# Side-chain requirements for a minibinder against ribosomal protein uS15

A histidine lies at the heart of the binding site on bacterial uS15, a protein of the small ribosomal subunit. It projects from a helical surface where nonpolar side chains sit among lysines and arginines. The trials below compare variants of a 72-residue helical minibinder against this surface. Every structure is a prediction, and every binding outcome is computed from those structures rather than measured.

Target sequence: MLDPKKKQKVIEKYRTHESDTGSPQVQIALLSVEIADLTEHLKQHKKDFSSRRGLIKKVHERHRLMKYLEREDEKAAKKLREDLGL

Starting binder: SGEEEEDEALLRDLMAVAEIFLDGEDPEADEAVIRMFVEKTRRILPPDQADRVISRFEAFAERLLAARRAAQ

Predicted structure:
Amino acid sequence: MLDPKKKQKVIEKYRTHESDTGSPQVQIALLSVEIADLTEHLKQHKKDFSSRRGLIKKVHERHRLMKYLEREDEKAAKKLREDLGL
Amino acid sequence: SGEEEEDEALLRDLMAVAEIFLDGEDPEADEAVIRMFVEKTRRILPPDQADRVISRFEAFAERLLAARRAAQ
């Protein structure tokens, strides 16, 4: 789980409007940070099987949301890929 | 094509995960990782896309494990 301050910074950076807490852009950005954090955790704890399942689930969830965003707004999806290095 | 680009992005992520977990020293654990990947991918993706991704992931996993076992 992300630290609340880190989560808020991600929401502020990627929100599409001031009250946005659930858009695809915000969700994809939050997942990307969580994936990075879990990846680093798992390099030191390779046999943490529940975290391993969670990481794979998040990778697939991010992919699904990215496909959704591409269908809805290809320009926004391209920019988000560039911003996140996807 | 757009399908190949989408498949490639997802595969890149999944291969990075495989590099962390498939160490070649515990075949049962390696197989469990591969099985979990396959099960999750089939559950989420349309069948034809799932088949393409799984096929490429399994080929990568085989090469990775062969390389790691040879280095032991």

The histidine is target His60, which both helix 1 and helix 2 of the starting binder touch. Helix 1 spans the site from target Lys67 and Glu70 to Thr39 and Leu42, while helix 2 also covers target Arg52, Arg53 and Ile56. Each trial mutates the best design so far, called the reference, and is compared with it.

## 1. V17H/V33Q/M36W

Binder Val17, in helix 1, rests on target Leu55. In helix 2, Val33 touches target Arg52, and Met36 lies across Arg52, Arg53 and Ile56. V17H/V33Q/M36W is a predicted loss for binding, and the starting design remains the reference.

No reliable bound arrangement emerges. Adding polarity and bulk at nonpolar contacts may spoil the fit, but no single mutation can be blamed.

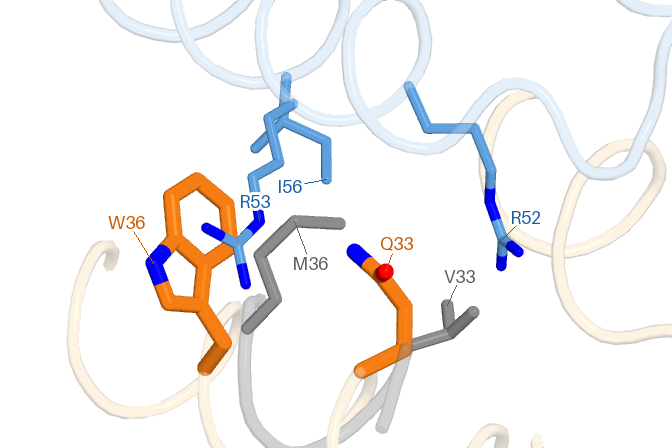
Binder M36W and V33Q beside target Arg52, Arg53 and Ile56, with old side chains in gray, new ones in orange and target residues in blue. Throughout, dashed lines are the polar contacts of just the one model drawn; the text counts only contacts that most of the models share.

## 2. E6L

Binder Glu6, early in helix 1, lies against target Lys67 and near the like charge of Glu70. In the predictions, E6L appears to boost binding, and it enters the reference.

Leu6 nestles among target Met66, Lys67, Glu70 and Arg81, with a backbone hydrogen bond to His63. Binder Glu5 and Asp7 gain salt bridges to target Arg81 and Lys67, respectively. Leucine probably relieves charge repulsion while covering the methionine and the hydrocarbon stems of the charged residues.

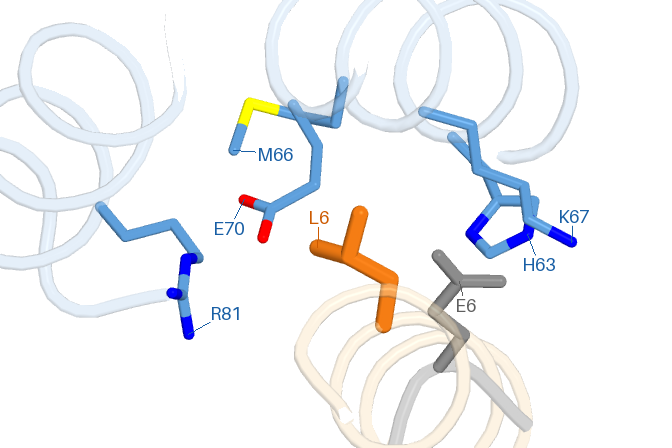
Binder E6L among target His63, Met66, Lys67, Glu70 and Arg81.

## 3. F37I

Binder Phe37, in helix 2, contacts target Ile56. The model suggests that F37I leaves affinity for the target far higher than before, and the mutation is carried forward.

Ile37 keeps the same partner, and binder Val17 now reaches target Ile56 too. The smaller side chain may let both helices settle around that residue, although so modest a change in contacts does not explain the size of the gain.

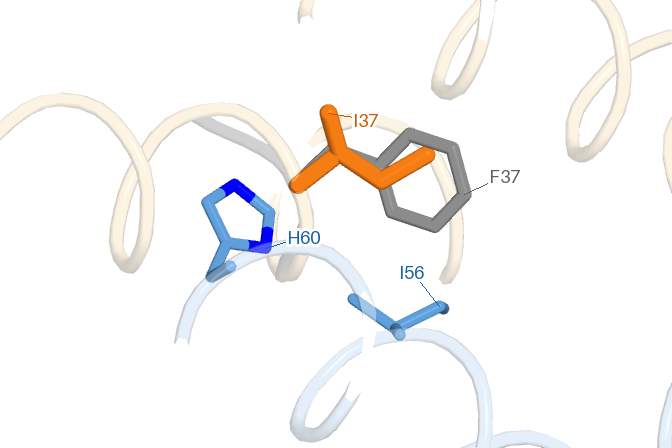
Binder F37I with target Ile56 and His60.

## 4. V33I

Binder Val33 sits against target Arg52. With V33I in place, the binder is predicted to match the reference, so valine stays.

Ile33 touches the same arginine and nothing new. Both side chains are nonpolar and branched, and the extra carbon apparently finds little more to cover.

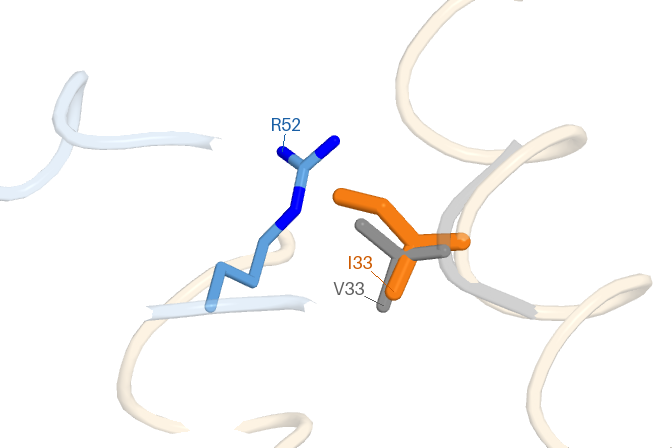
Binder V33I next to target Arg52.

## 5. E3Y/V33Q/K40G

Binder Glu3, at the start of helix 1, touches target Lys67 and forms a salt bridge with Arg71. In helix 2, Val33 meets target Arg52, and Lys40 meets target Lys57 and His60. Introduced into the reference, E3Y/V33Q/K40G produces no net change in computed binding and is not kept.

Tyr3 gives up the salt bridge and lies on target Lys67 and Glu70, while Gln33 and Gly40 only graze the target. Binder Phe21 shifts from target Leu55 to Ile56. Either the lost contacts matter little or opposing effects cancel.

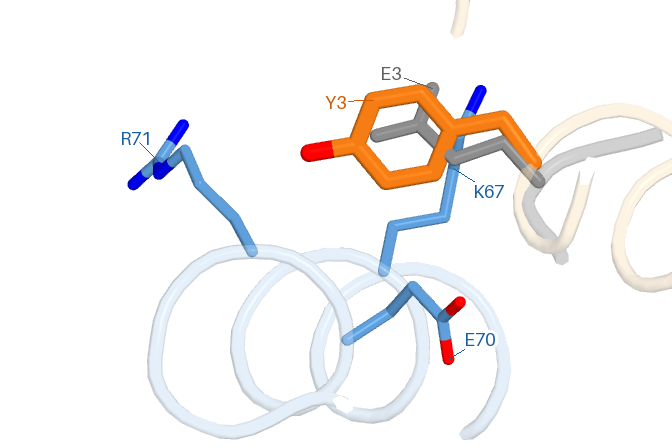
Binder E3Y near target Lys67, Glu70 and Arg71.

## 6. E5L/L14K/L45I

Binder Glu5 pairs with target Arg81, binder Leu14 brushes target Val59 and His60, and Leu45, in a binder loop, touches target Lys67. E5L/L14K/L45I is a large loss for predicted binding and is discarded.

The variant cannot be placed on the target with confidence. Lys14 may bring a charge into a sheltered spot beside an already basic surface, and Leu5 cannot form a salt bridge, but the trial does not separate these effects.

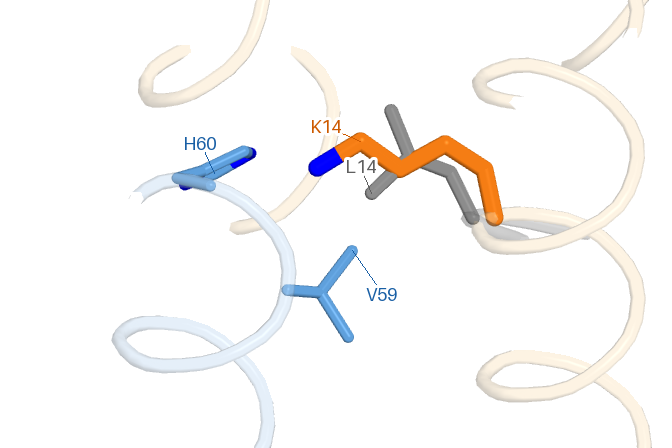
Binder L14K beside target Val59 and His60.

## 7. D7N

Binder Asp7, in helix 1, has a hydrogen bond to target His63 and a salt bridge to Lys67. According to the calculation, D7N appears to be neutral, and the reference is unchanged.

Asn7 hydrogen-bonds to both target residues. An amide of similar size seems able to replace the carboxylate, suggesting that the charge is dispensable.

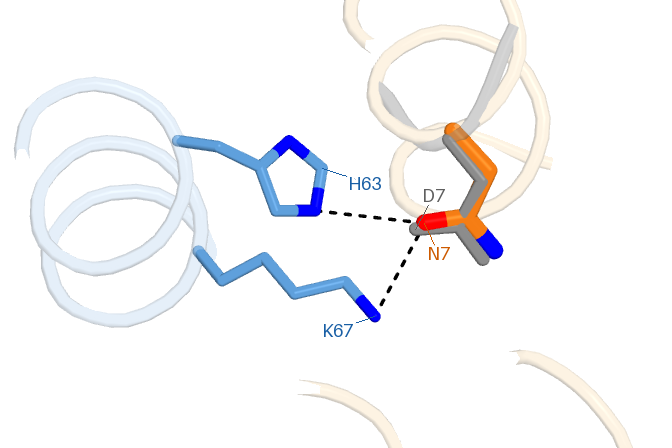
Binder D7N with target His63 and Lys67.

## 8. V33Y

The mutation again replaces binder Val33, whose partner is target Arg52. The model suggests that V33Y leaves affinity lower than before, so valine is retained.

Tyr33 still contacts the arginine, but farther along helix 2, Thr41 loses its backbone hydrogen bond to target His60. Since isoleucine is tolerated, as is glutamine in one combination, the bulky ring may be nudging the helix out of position.

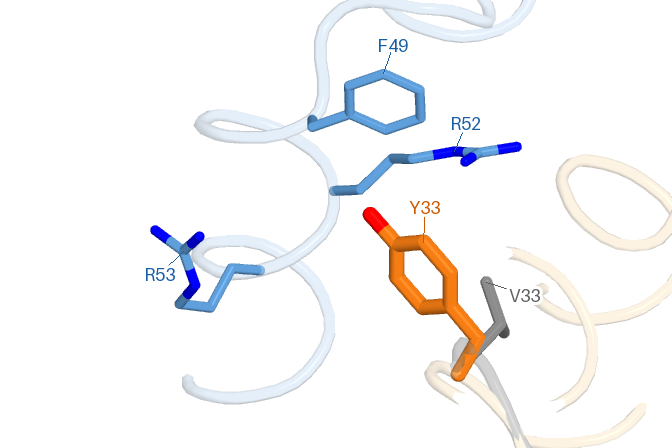
Binder V33Y near target Phe49, Arg52 and Arg53.

## 9. D7Q

Binder Asp7 links target His63 and Lys67. With D7Q in place, the binder appears to match the reference in modelled affinity, and aspartate stays.

Gln7 makes only glancing contact with target His63. The salt bridge from binder Glu3 to target Arg71 disappears, as does the hydrogen bond from binder Gln49 to target Lys67. These polar links seem to contribute little, perhaps because water competes for them.

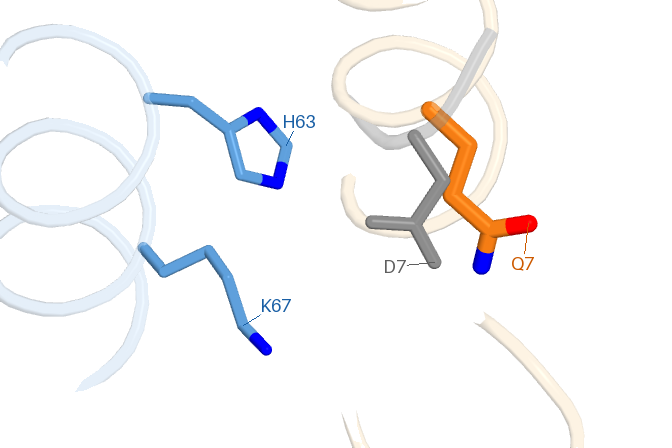
Binder D7Q alongside target His63 and Lys67.

## 10. L6F

Binder Leu6 occupies the patch formed by target Met66, Lys67, Glu70 and Arg81. Introduced into the reference, L6F produces a loss in predicted binding and is set aside.

Phe6 retains most of the patch but leaves target Arg81, and it touches His63 without the backbone hydrogen bond. Binder Glu3 and Asp7 also lose their polar links. The rigid ring probably fits less well than leucine and displaces this end of helix 1.

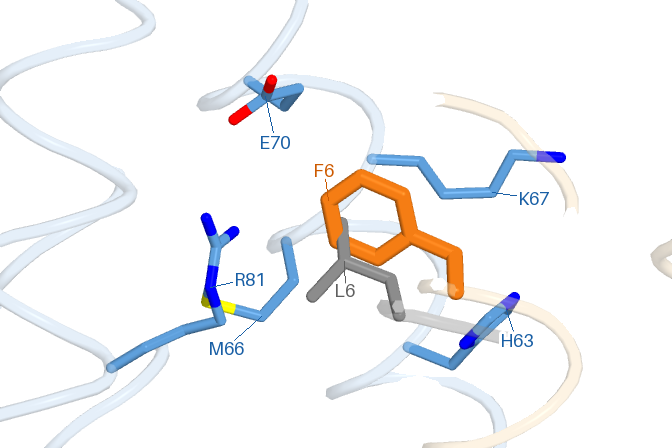
Binder L6F among target His63, Met66, Lys67, Glu70 and Arg81.

## 11. V17M/F21W/Q49W

Binder Val17 touches target Leu55 and Ile56, and binder Phe21 covers target Leu42, Arg52 and Leu55. Gln49, in binder helix 3, hydrogen-bonds to target Lys67. V17M/F21W/Q49W is a computed loss for binding and is not adopted.

Met17 extends to target Val59 and Trp21 to target Ile56, while Trp49 leans on target Lys67 without a hydrogen bond. Other contacts rearrange, and binder Thr41 loses its backbone bond to target His60. Together, the larger side chains may reach more surface at the expense of overall fit.

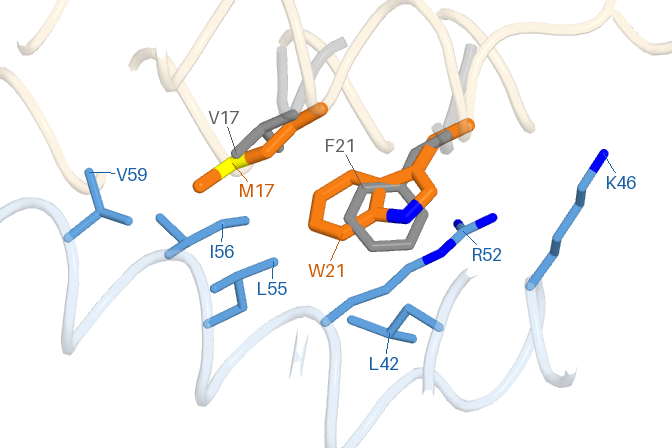
Binder F21W and V17M with target Leu42, Arg52, Leu55, Ile56 and Val59.

## 12. E3N/L10S/F21V

Along binder helix 1, Glu3 engages target Lys67 and Arg71, Leu10 rests on target His63, and Phe21 meets target Leu42, Arg52 and Leu55. In the predictions, E3N/L10S/F21V appears to compromise binding severely, so the reference stands.

There is no dependable structure from which to read new contacts. Shrinking two hydrophobic side chains at once plausibly removes much of the helix's support, though each mutation's share is unknown.

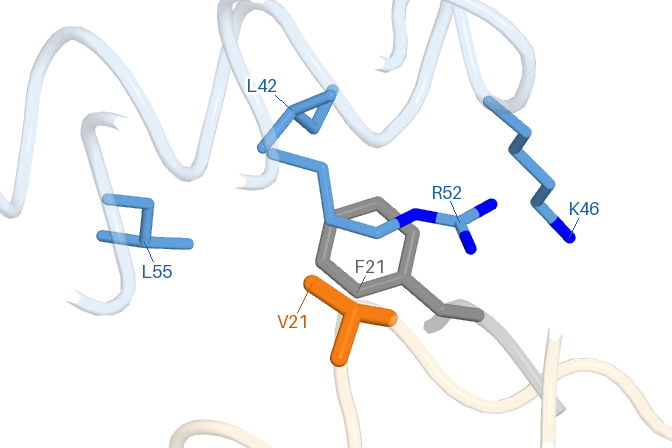
Binder F21V near target Leu42, Lys46, Arg52 and Leu55.

## 13. L6A

Binder Leu6 contacts target Met66, Lys67, Glu70 and Arg81 and has a backbone hydrogen bond to His63. The model suggests that L6A lowers affinity for the target, and leucine remains.

Ala6 scarcely reaches the surface, and binder Glu3 and Asp7 again lose their polar links. With glutamate and phenylalanine also ranking below leucine, the patch seems to suit a nonpolar side chain of intermediate size.

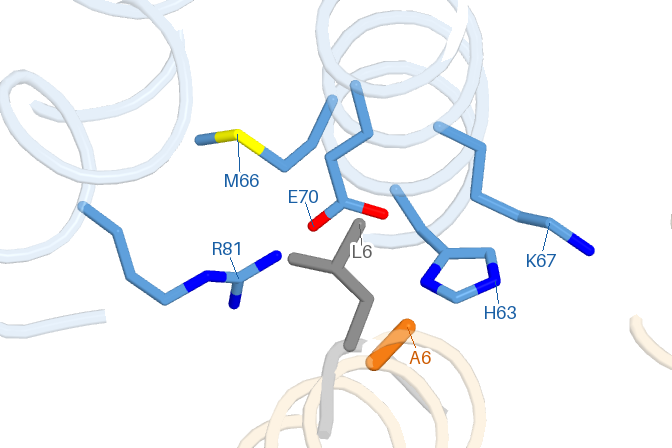
Binder L6A with target His63, Met66, Lys67, Glu70 and Arg81.

## 14. L10F

Binder Leu10 lies against target His63. With L10F in place, the binder is expected to perform about as well as the reference, which keeps leucine.

Phe10 spreads over target Val59, His60 and His63. Binder Ile37 gains a backbone hydrogen bond to target His60, while binder Leu6 loses its own to target His63. There appears to be room for a ring, but the adjustments may offset the added contact.

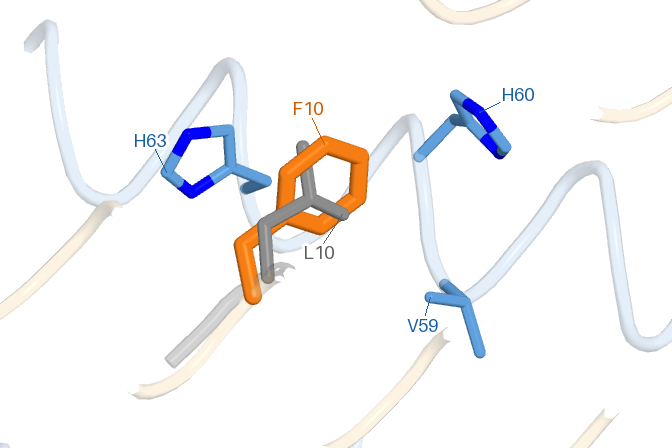
Binder L10F beside target Val59, His60 and His63.

## 15. Q49Y

Binder Gln49 reaches from helix 3 to hydrogen-bond with target Lys67. Introduced into the reference, Q49Y produces a loss in modelled binding and is dropped.

Tyr49 finds no consistent partner on the target, and binder Leu45 also parts from target Lys67. The hydrogen bond vanishes without penalty in trial 9, so disturbance of the neighbouring loop by the ring is a likelier cause than loss of that bond alone.

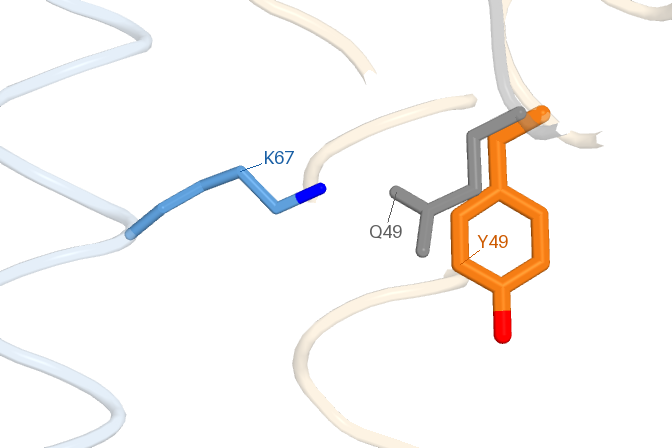
Binder Q49Y near target Lys67.

## 16. L6W/L10N/T41S

Binder Leu6 sits on the patch around target Met66, binder Leu10 touches target His63, and binder Thr41 hydrogen-bonds to target His60. L6W/L10N/T41S is a large predicted loss for binding, leaving the reference as it is.

The prediction settles on no convincing complex. An oversized residue at position 6 would be consistent with the phenylalanine result, but the polar Asn10 and the smaller Ser41 could also contribute.

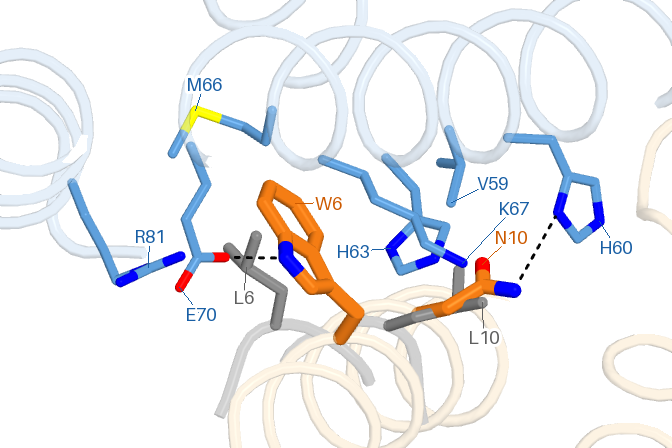
Binder L6W and L10N with target His60, His63, Met66, Lys67 and Glu70.

## 17. I20L/F21L/K40G

Late in helix 1, binder Ile20 lightly touches target Thr39, Leu42 and Lys46, while binder Phe21 covers target Leu42, Arg52 and Leu55. Binder Lys40 lies on target Lys57 and His60. According to the calculation, I20L/F21L/K40G appears to boost binding, and the variant becomes the reference.

Leu20 sits firmly against target Thr39, Leu42 and Lys43, with a backbone hydrogen bond to Lys46. Leu21 retains only target Arg52, and Gly40 hardly meets target His60. Asp26, in a binder loop, gains a salt bridge to target Lys47. Against this, binder Arg12 approaches the like charge of target Arg81, and binder Asp7 and Val33 lose contacts with target His63 and Arg52, respectively. A closer fit near the target's loop may underlie the gain, but the credit belongs to the combination.

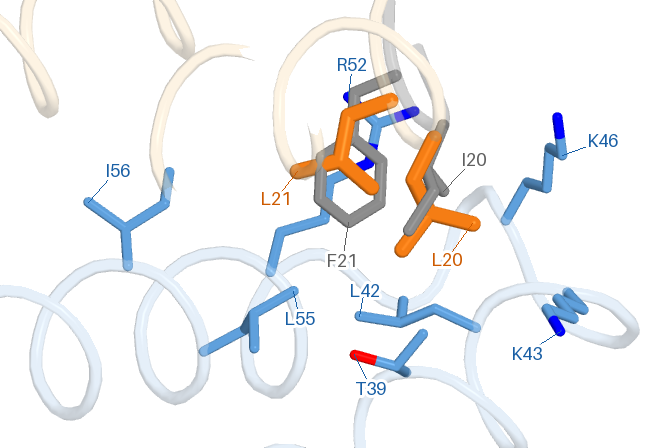
Binder I20L and F21L with target Thr39, Leu42, Lys43, Lys46, Arg52 and Leu55.

## What uS15 asks of a binder

The best design overall carries E6L/I20L/F21L/F37I/K40G. It is predicted to bind far better than the start, and its interface is modelled with confidence.

Final binder: SGEEELDEALLRDLMAVAELLLDGEDPEADEAVIRMIVEGTRRILPPDQADRVISRFEAFAERLLAARRAAQ

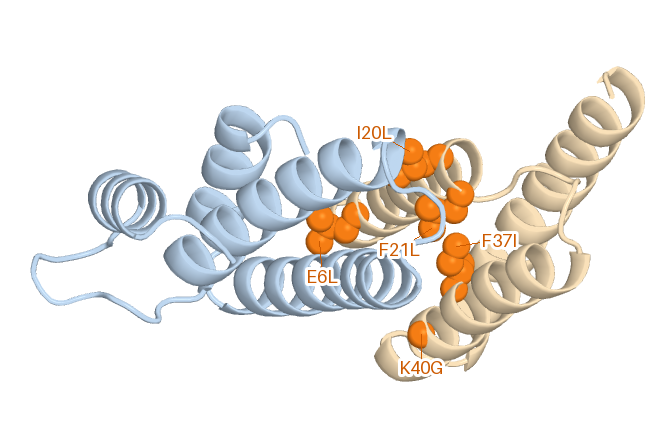
The final complex, with the target in pale blue, the binder in pale orange and side chains that differ from the start as orange spheres.

Although the site is rich in positive charge, the predictions favor medium-sized aliphatic side chains at key binder positions. The clearest cases are leucine at 6, on the patch around target Met66, and isoleucine at 37, against target Ile56. Leucines at 20 and 21 are favored as a set with glycine at 40.

The middle of the modelled interface rests on binder Leu10 against target His63, where phenylalanine serves equally well, on Val17 against target Leu55, and on Met36 against target Arg53 and Ile56. Binder Thr41 offers hydrogen bonds to target His60, and binder Ile44 gives it nonpolar cover. Of these positions, only 10 is tested alone. Binder Glu5, Asp13 and Asp26 form salt bridges whose individual value is likewise untested, whereas position 7 accepts either an acid or an amide.

The predictions disfavor glutamate, alanine and phenylalanine at binder position 6, phenylalanine at 37, and tyrosine at 33 or 49, where valine and glutamine respectively fare better. Combinations that put polar or charged residues at 10, 14 or 17 also do poorly. The favored binder keeps this face of helix 1 nonpolar, with side chains sized to fit the surface.